Fitting a minibinder to a bacterial DUF1367 family protein

This site asks a binder to cover hydrophobic side chains that lie among charged ones, most of them positive, on a surface built from helices, strands and loops. Burying the greasy patches is useful only if the nearby charges and backbone groups still find partners or water.

The target is a bacterial DUF1367 family protein, possibly just one domain of it: MRFIAQKHLGTLRPTDEAGQEALRKLGNGELVTVELRKSRNIKHHRLFWALMTIVHQNLDHERYPTVEELTAAIKIAAGLRTRIELPNGEVGFIPGSIAFHKMDQTAFSEFYDRVCDLIAKHFLPGVESEALKDEVEIMCGMKVI

The starting binder has 66 residues: HMTDEELKERIEELYDRLEEISEELGFPPVFLSGLPREKVREIFAIDDELDALEGIRFNYPPSYYR

Structure prediction before any mutation:
């Protein structure tokens, strides 16, 4: 079983429902073998989804009722998209997957900067891209750059 | 062979062009039906070039695997 955990006060705590469910299946005092891997990908994943959450909280929900719909729109606008042809011959885009495990720090930083700039211009007028990054860092307790 | 800086500059140019097109078409351009064929071809050409350049620069697969 595999889940993402965070160090807290010398212990490891699950960060998601999958990890909490995994712990619920263990008995008190049960011994387990643990393999630890530091993950640059989990930092990127947390930063991106914190950004999506903050943007969604600050938008009029009429156009983007859910964070998922907003994320899809932002992905497509940022060029993270795949062309699709429907049975009626209509052509469009679907949002791509973010392969955080394949992005080195430079690729992620450039992608993240581009997303923040798009948001500041087109989704949250009057907000500077750097102010948006600062808000995300506060929410996550992490630095992007 | 392009340097990393040349790749970065070209990639940025292409993303800037995509943003210009997105602003013209209503942001984001999810549906392409009813657009002039020239505009659709331009969008696809930019996407294809970005996939190639980012694949070279960052050594990862085309956008399907991003």
């Amino acid at each position: 079983m595999r889940f993402i955990a965070q160090k807290h006060l010398g212990t490891l705590r699950p960060t998601d429902e999958a990890g909490q469910e995994a712990l619920r299946k263990l008995g008190n005092g049960e011994l387990v073998t643990v393999e630890l891997r530091k993950s640059r990908n989990i930092k990127h994943h947390r930063l991106f989804w914190a950004l999506m959450t903050i943007v969604h909280q600050n938008l009029d929900h009429e156009r983007y009722p859910t964070v998922e719909e907003l994320t899809a729109a932002i992905k497509i606008a940022a060029g993270l998209r795949t062309r699709i042809e429907l049975p009626n011959g209509e052509v469009g885009f679907i949002p791509g997957s973010i392969a955080f495990h394949k992005m080195d720090q430079t690729a992620f930083s450039e992608f993240y900067d581009r997303v923040c700039d798009l948001i500041a211009k087109h989704f949250l007028p009057g907000v500077e891209s750097e102010a948006l990054k600062d808000e995300v860092e506060i929410m996550c307790g992490m630095k992007v750059i | 062979h392009m340097t990393d800086e040349e790749l970065k500059e070209r990639i940025e140019e292409l993303y800037d062009r995509l943003e210009e097109i997105s602003e013209e078409l209503g942001f984001p351009p999810v549906f392409l039906s009813g657009l002039p064929r020239e505009k659709v071809r331009e969008i696809f050409a930019i996407d294809d070039e970005l996939d190639a350049l980012e694949g070279i620069r960052f050594n990862y697969p085309p956008s399907y695997y991003r």

All structures and all gains or losses in binding here are computed, and none has been checked by experiment. Each design makes one swap in the parent, meaning the best binder so far, and is compared with it.

Problem 1. The binder's Pro62 lies in a loop near its C-terminus and has no lasting contact with the target. What does swapping proline 62 to lysine do?

Solution. The calculation rates the two about level, and the parent stays. Lys62 finds no regular partner either, which probably explains the tie. Elsewhere, the binder's Glu23 loses its hydrogen bond to the target's His122, with no evident net cost.

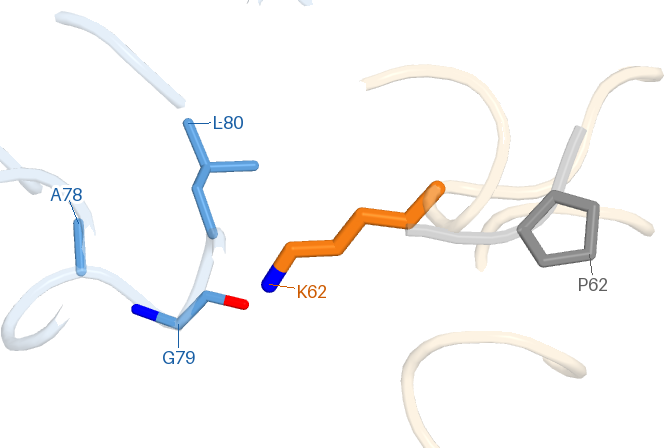
Proline 62 to lysine with the old binder laid onto the new pose, showing the old side chain in gray, the new one in orange and the target's Ala78, Gly79 and Leu80 in blue. In every panel, a dashed line is a polar contact in that particular model; only those that persist from model to model count as bonds in the text.

Problem 2. Glu54, in the binder's second helix, only grazes the target's Arg114. How does glutamate 54 to threonine fare?

Solution. It comes out far behind in the prediction and is dropped. The model cannot place this binder reliably, so there are no new contacts to read. Threonine removes a negative charge near an arginine, and its branched side chain suits helices poorly. Either could contribute.

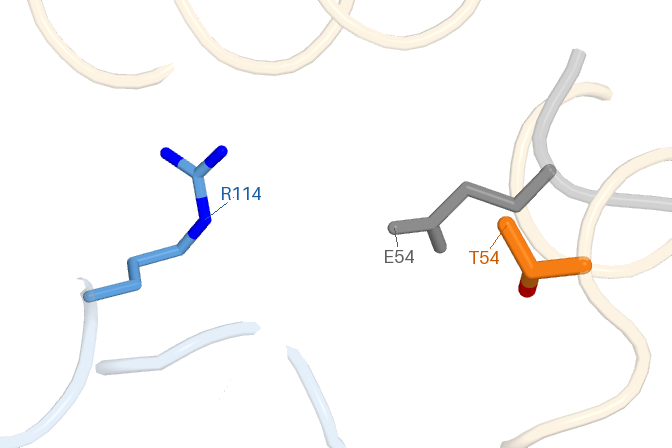
Glutamate 54 to threonine, with the target's Arg114.

Problem 3. What if that same residue at the edge of the target's Arg114 reverses its charge, glutamate 54 to arginine?

Solution. This design underperforms in silico, again without a dependable pose, and the parent stands. Both replacements remove the acid, suggesting that it matters more than its faint contact implies. Charge cannot be the whole story, since arginine costs less than neutral threonine, perhaps because it suits a helix better.

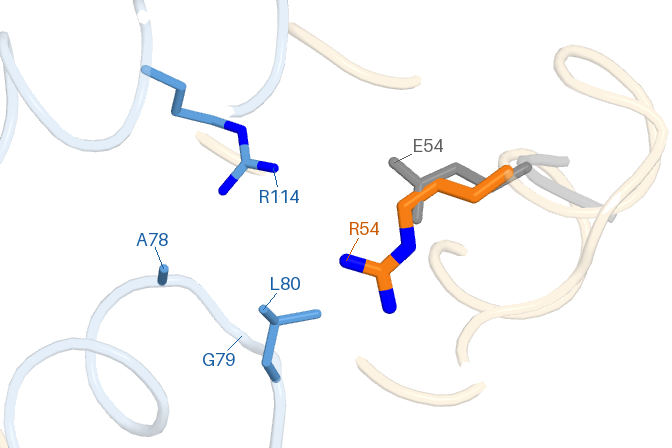
Glutamate 54 to arginine, with the target's Ala78, Gly79, Leu80 and Arg114.

Problem 4. Tyr15, in the binder's first helix, rests against the target's Arg114 and hydrogen-bonds to it. What follows from tyrosine 15 to glutamine?

Solution. The calculation disfavors the swap, so tyrosine stays. Gln15 still lies against Arg114 and makes a hydrogen bond with it, now involving backbone. The likely loss is the broad aromatic face, a good partner for arginine's flat charged group.

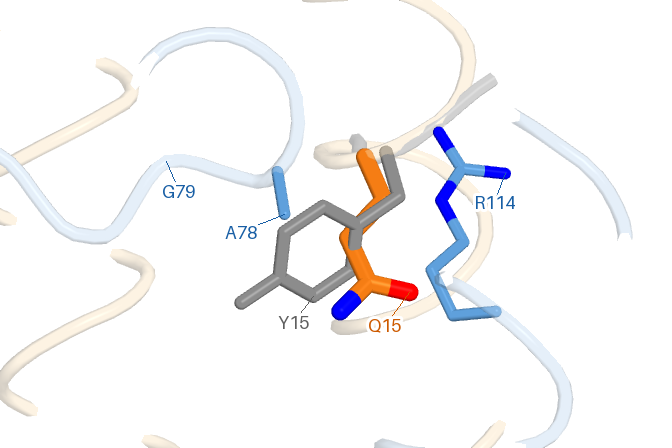
Tyrosine 15 to glutamine, with the target's Ala78, Gly79 and Arg114.

Problem 5. Phe58, in the binder's second helix, covers Thr106 and Ala107 on a target helix. How does phenylalanine 58 to leucine compare?

Solution. It underperforms badly in silico and is discarded. No trustworthy placement emerges. Leucine is hydrophobic too, but may lack the reach and flat shape needed to cover these small residues.

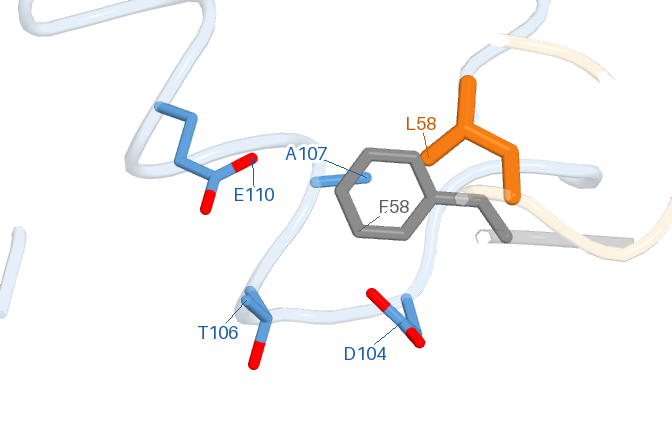
Phenylalanine 58 to leucine, with the target's Asp104, Thr106, Ala107 and Glu110.

Problem 6. Phe44, also in the second helix, lies against the target's strand residues Arg83, Val91 and Phe93, and its backbone hydrogen-bonds to Arg83. What is the effect of phenylalanine 44 to valine?

Solution. The design comes out far ahead in the prediction and becomes the parent. Val44 keeps touching Arg83 and Val91 but gives up Phe93 and the hydrogen bond. Meanwhile the binder's Asp47 gains a salt bridge to Arg83, and its Tyr15 settles against the target's Ala78 and Gly79. A smaller side chain plausibly lets the whole binder seat better, so the benefit appears away from the swap itself.

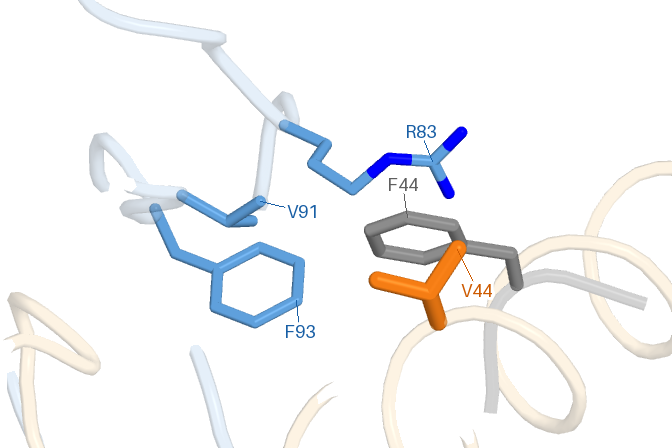
Phenylalanine 44 to valine, with the target's Arg83, Val91 and Phe93.

Problem 7. In the new parent, Phe58 still covers the target's Thr106 and Ala107. What comes of adding a hydroxyl, phenylalanine 58 to tyrosine?

Solution. The design comes out behind in the prediction and is not kept. Tyr58 retains Ala107, leaves Thr106, and both touches and hydrogen-bonds to the target's Glu110. The binder's Glu54 also gains a salt bridge to the target's Arg114. These polar gains apparently fail to repay the altered packing, though keeping a ring seems less costly than losing it.

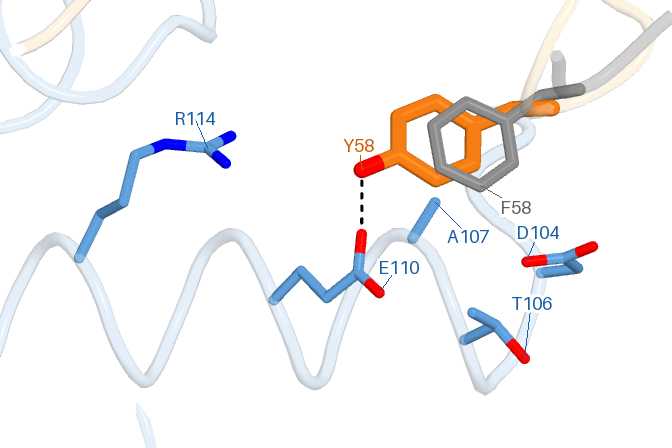
Phenylalanine 58 to tyrosine, with the target's Asp104, Thr106, Ala107, Glu110 and Arg114.

Problem 8. With Val44 now in the binder, how does phenylalanine 58 to leucine fare at the target's Thr106 and Ala107?

Solution. The calculation strongly disfavors it once more, and Phe58 stays. The pose is again uncertain. The same result in both parents supports the inference that this patch prefers an aromatic ring.

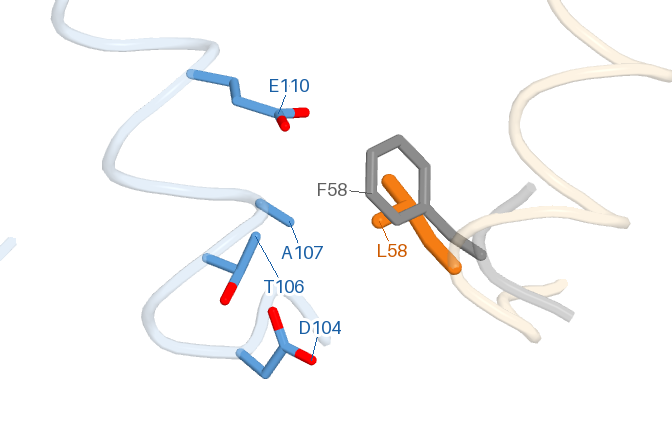
Phenylalanine 58 to leucine in the Val44 binder, with the target's Asp104, Thr106, Ala107 and Glu110.

Problem 9. Phe27, in the loop after the binder's first helix, nestles among the target's Ala77, Leu118, His122 and Phe123. What happens with phenylalanine 27 to methionine?

Solution. It falls far behind in the prediction, leaving the parent unchanged. The model finds no convincing arrangement for the pair. A slender, flexible methionine probably fills this largely hydrophobic pocket less well than a rigid ring that can meet the target's own rings.

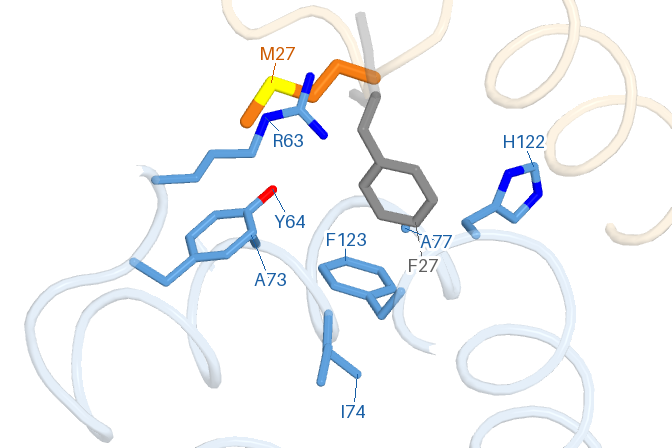
Phenylalanine 27 to methionine, with target residues including Ala77, His122 and Phe123.

Problem 10. Arg57, in the binder's second helix, forms a salt bridge with the target's Glu110. What does arginine 57 to methionine yield?

Solution. The swap is heavily disfavored by the calculation and set aside. Where the binder sits becomes unclear. Methionine keeps much of the length but has no charge, which points to the salt bridge as the important loss.

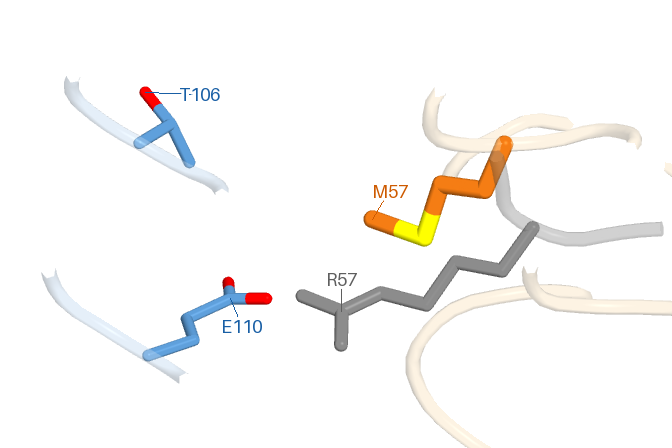
Arginine 57 to methionine, with the target's Thr106 and Glu110.

Problem 11. Suppose the partner of the target's Glu110 becomes polar and neutral, arginine 57 to glutamine. What then?

Solution. This design underperforms by a wide margin in silico, so arginine remains. Gln57 makes no persistent contact with the target. The binder's Glu54 pairs with the target's Arg114 and its Phe58 reaches Glu110, but these evidently do not replace a long, positive side chain.

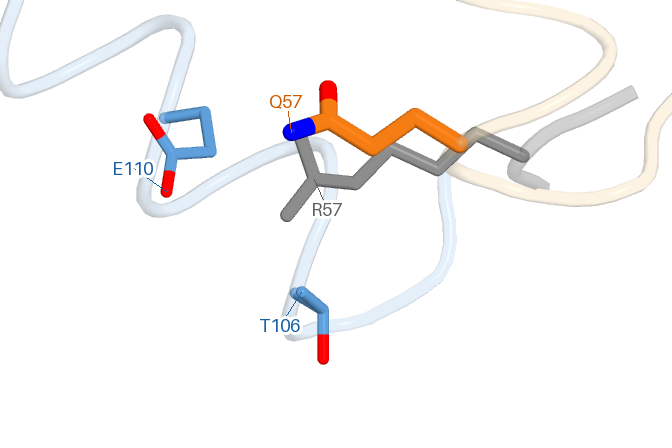
Arginine 57 to glutamine, with the target's Thr106 and Glu110.

Problem 12. Ser33, in the binder's central loop, just brushes the target's Glu90 and Val91. How does serine 33 to glutamine turn out?

Solution. It comes out far behind in the prediction, with no reliable pose, and is dropped. Such light contacts do not explain so large an effect. One possibility is a disturbed loop, since the neighboring Leu32 pairs its backbone with the target's Val91.

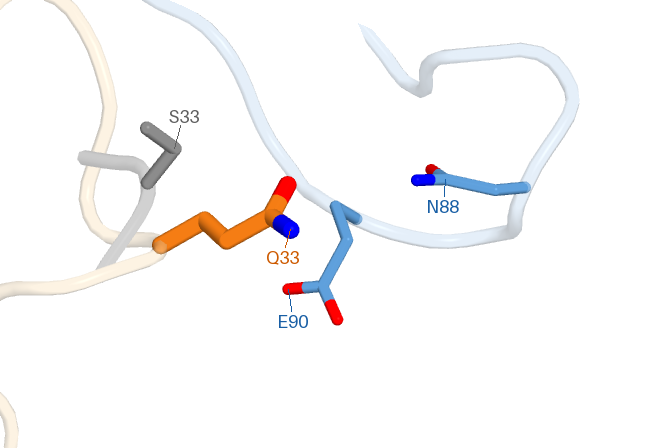
Serine 33 to glutamine, with the target's Asn88 and Glu90.

Problem 13. The binder's Tyr15 now lies across the target's Ala78, Gly79 and Arg114. What is the result of tyrosine 15 to isoleucine?

Solution. The calculation disfavors it sharply, and the parent is retained. The binder's position cannot be settled. With polar glutamine and hydrophobic isoleucine both falling short, the long, flat ring is the likeliest asset here.

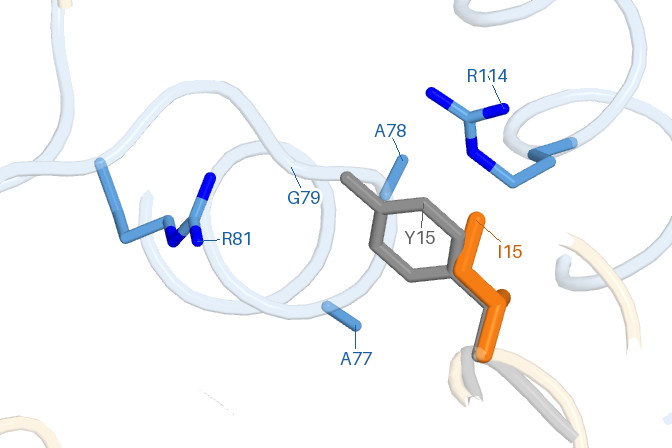
Tyrosine 15 to isoleucine, laid onto the earlier design's pose, with the target's Ala77, Ala78, Gly79, Arg81 and Arg114.

Problem 14. The binder's Arg57 still bridges to the target's Glu110. How does arginine 57 to glutamate compare?

Solution. In silico it greatly underperforms, and it is not carried forward. No credible pose results. An acid would face another acid, but the neutral replacements also fare very poorly, so losing the positive charge may be explanation enough.

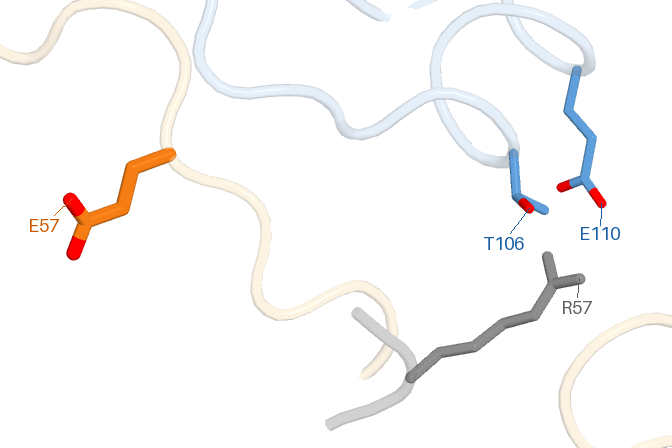
Arginine 57 to glutamate, laid onto the earlier design's pose, with the target's Thr106 and Glu110.

Problem 15. Asp51, in the binder's second helix, makes only glancing contact with the target's Arg81. What does aspartate 51 to arginine bring?

Solution. The prediction puts it behind the parent, which stays. Arg51 ends up near the target's Arg83, positive beside positive. Repulsion there, together with the loss of an acid facing a basic patch, is the probable cause.

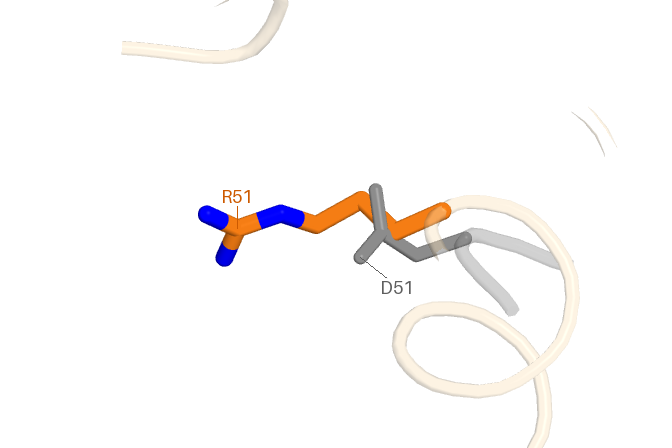
Aspartate 51 to arginine, with no target residue near enough to be drawn.

Problem 16. Leu18, in the binder's first helix, has no consistent contact with the target. What is the outcome of leucine 18 to isoleucine?

Solution. The design outperforms the parent in silico and replaces it. Ile18 touches the target's Ala77, which the binder's Phe27 also contacts. Moving the side chain's branch point seems to extend that hydrophobic patch without adding bulk.

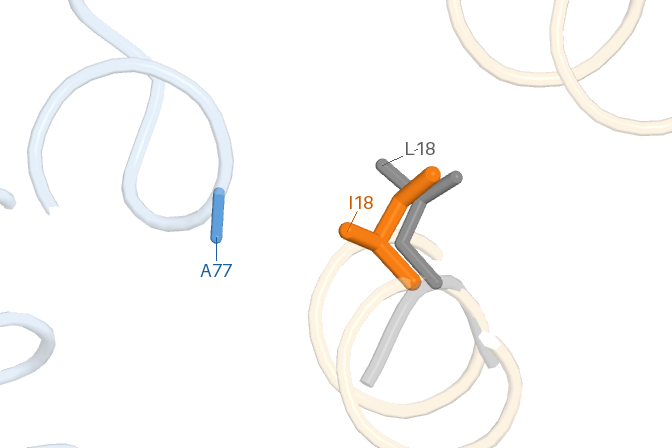
Leucine 18 to isoleucine, with the target's Ala77.

The best design overall combines phenylalanine 44 to valine with leucine 18 to isoleucine. It comes out far ahead of the starting binder in the prediction, and its interface is modelled with confidence.

Its sequence is: HMTDEELKERIEELYDRIEEISEELGFPPVFLSGLPREKVREIVAIDDELDALEGIRFNYPPSYYR

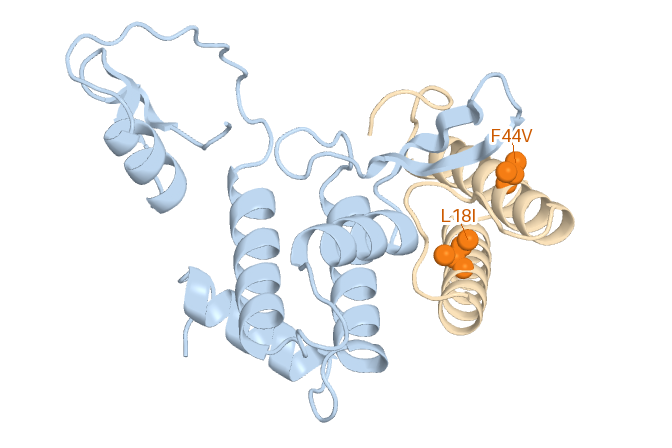
The whole final complex, with the target in pale blue, the binder in pale orange and the side chains that differ from the start as orange spheres.

On the target's helical side, the predictions favor aromatic rings: the binder's Phe27 among Ala77, Leu118, His122 and Phe123, its Tyr15 across Ala78, Gly79 and Arg114, and its Phe58 over Thr106 and Ala107. The binder's Ile18 adds to the cover of Ala77. Against the target's strands, they favor compact valine over phenylalanine at binder position 44. Nearby, the binder's Val30 and Leu32 pair their backbones with the target's Phe93 and Val91, although no swap tests those positions.

The calculations also favor matched charges, notably the binder's Arg57 opposite the target's Glu110. In the final model, the binder's Asp47, Asp48 and Glu54 form salt bridges in the target's Arg81 and Arg83 patch, and its Glu19 pairs with the target's Lys121. The predictions argue against trading the rings at binder positions 15, 27 and 58 for nonaromatic side chains, adding a hydroxyl at 58, removing the positive charge at 57, or putting arginine at 51 or 54. They also warn against treating light contact as freedom to change, as the binder's Ser33 and Glu54 show.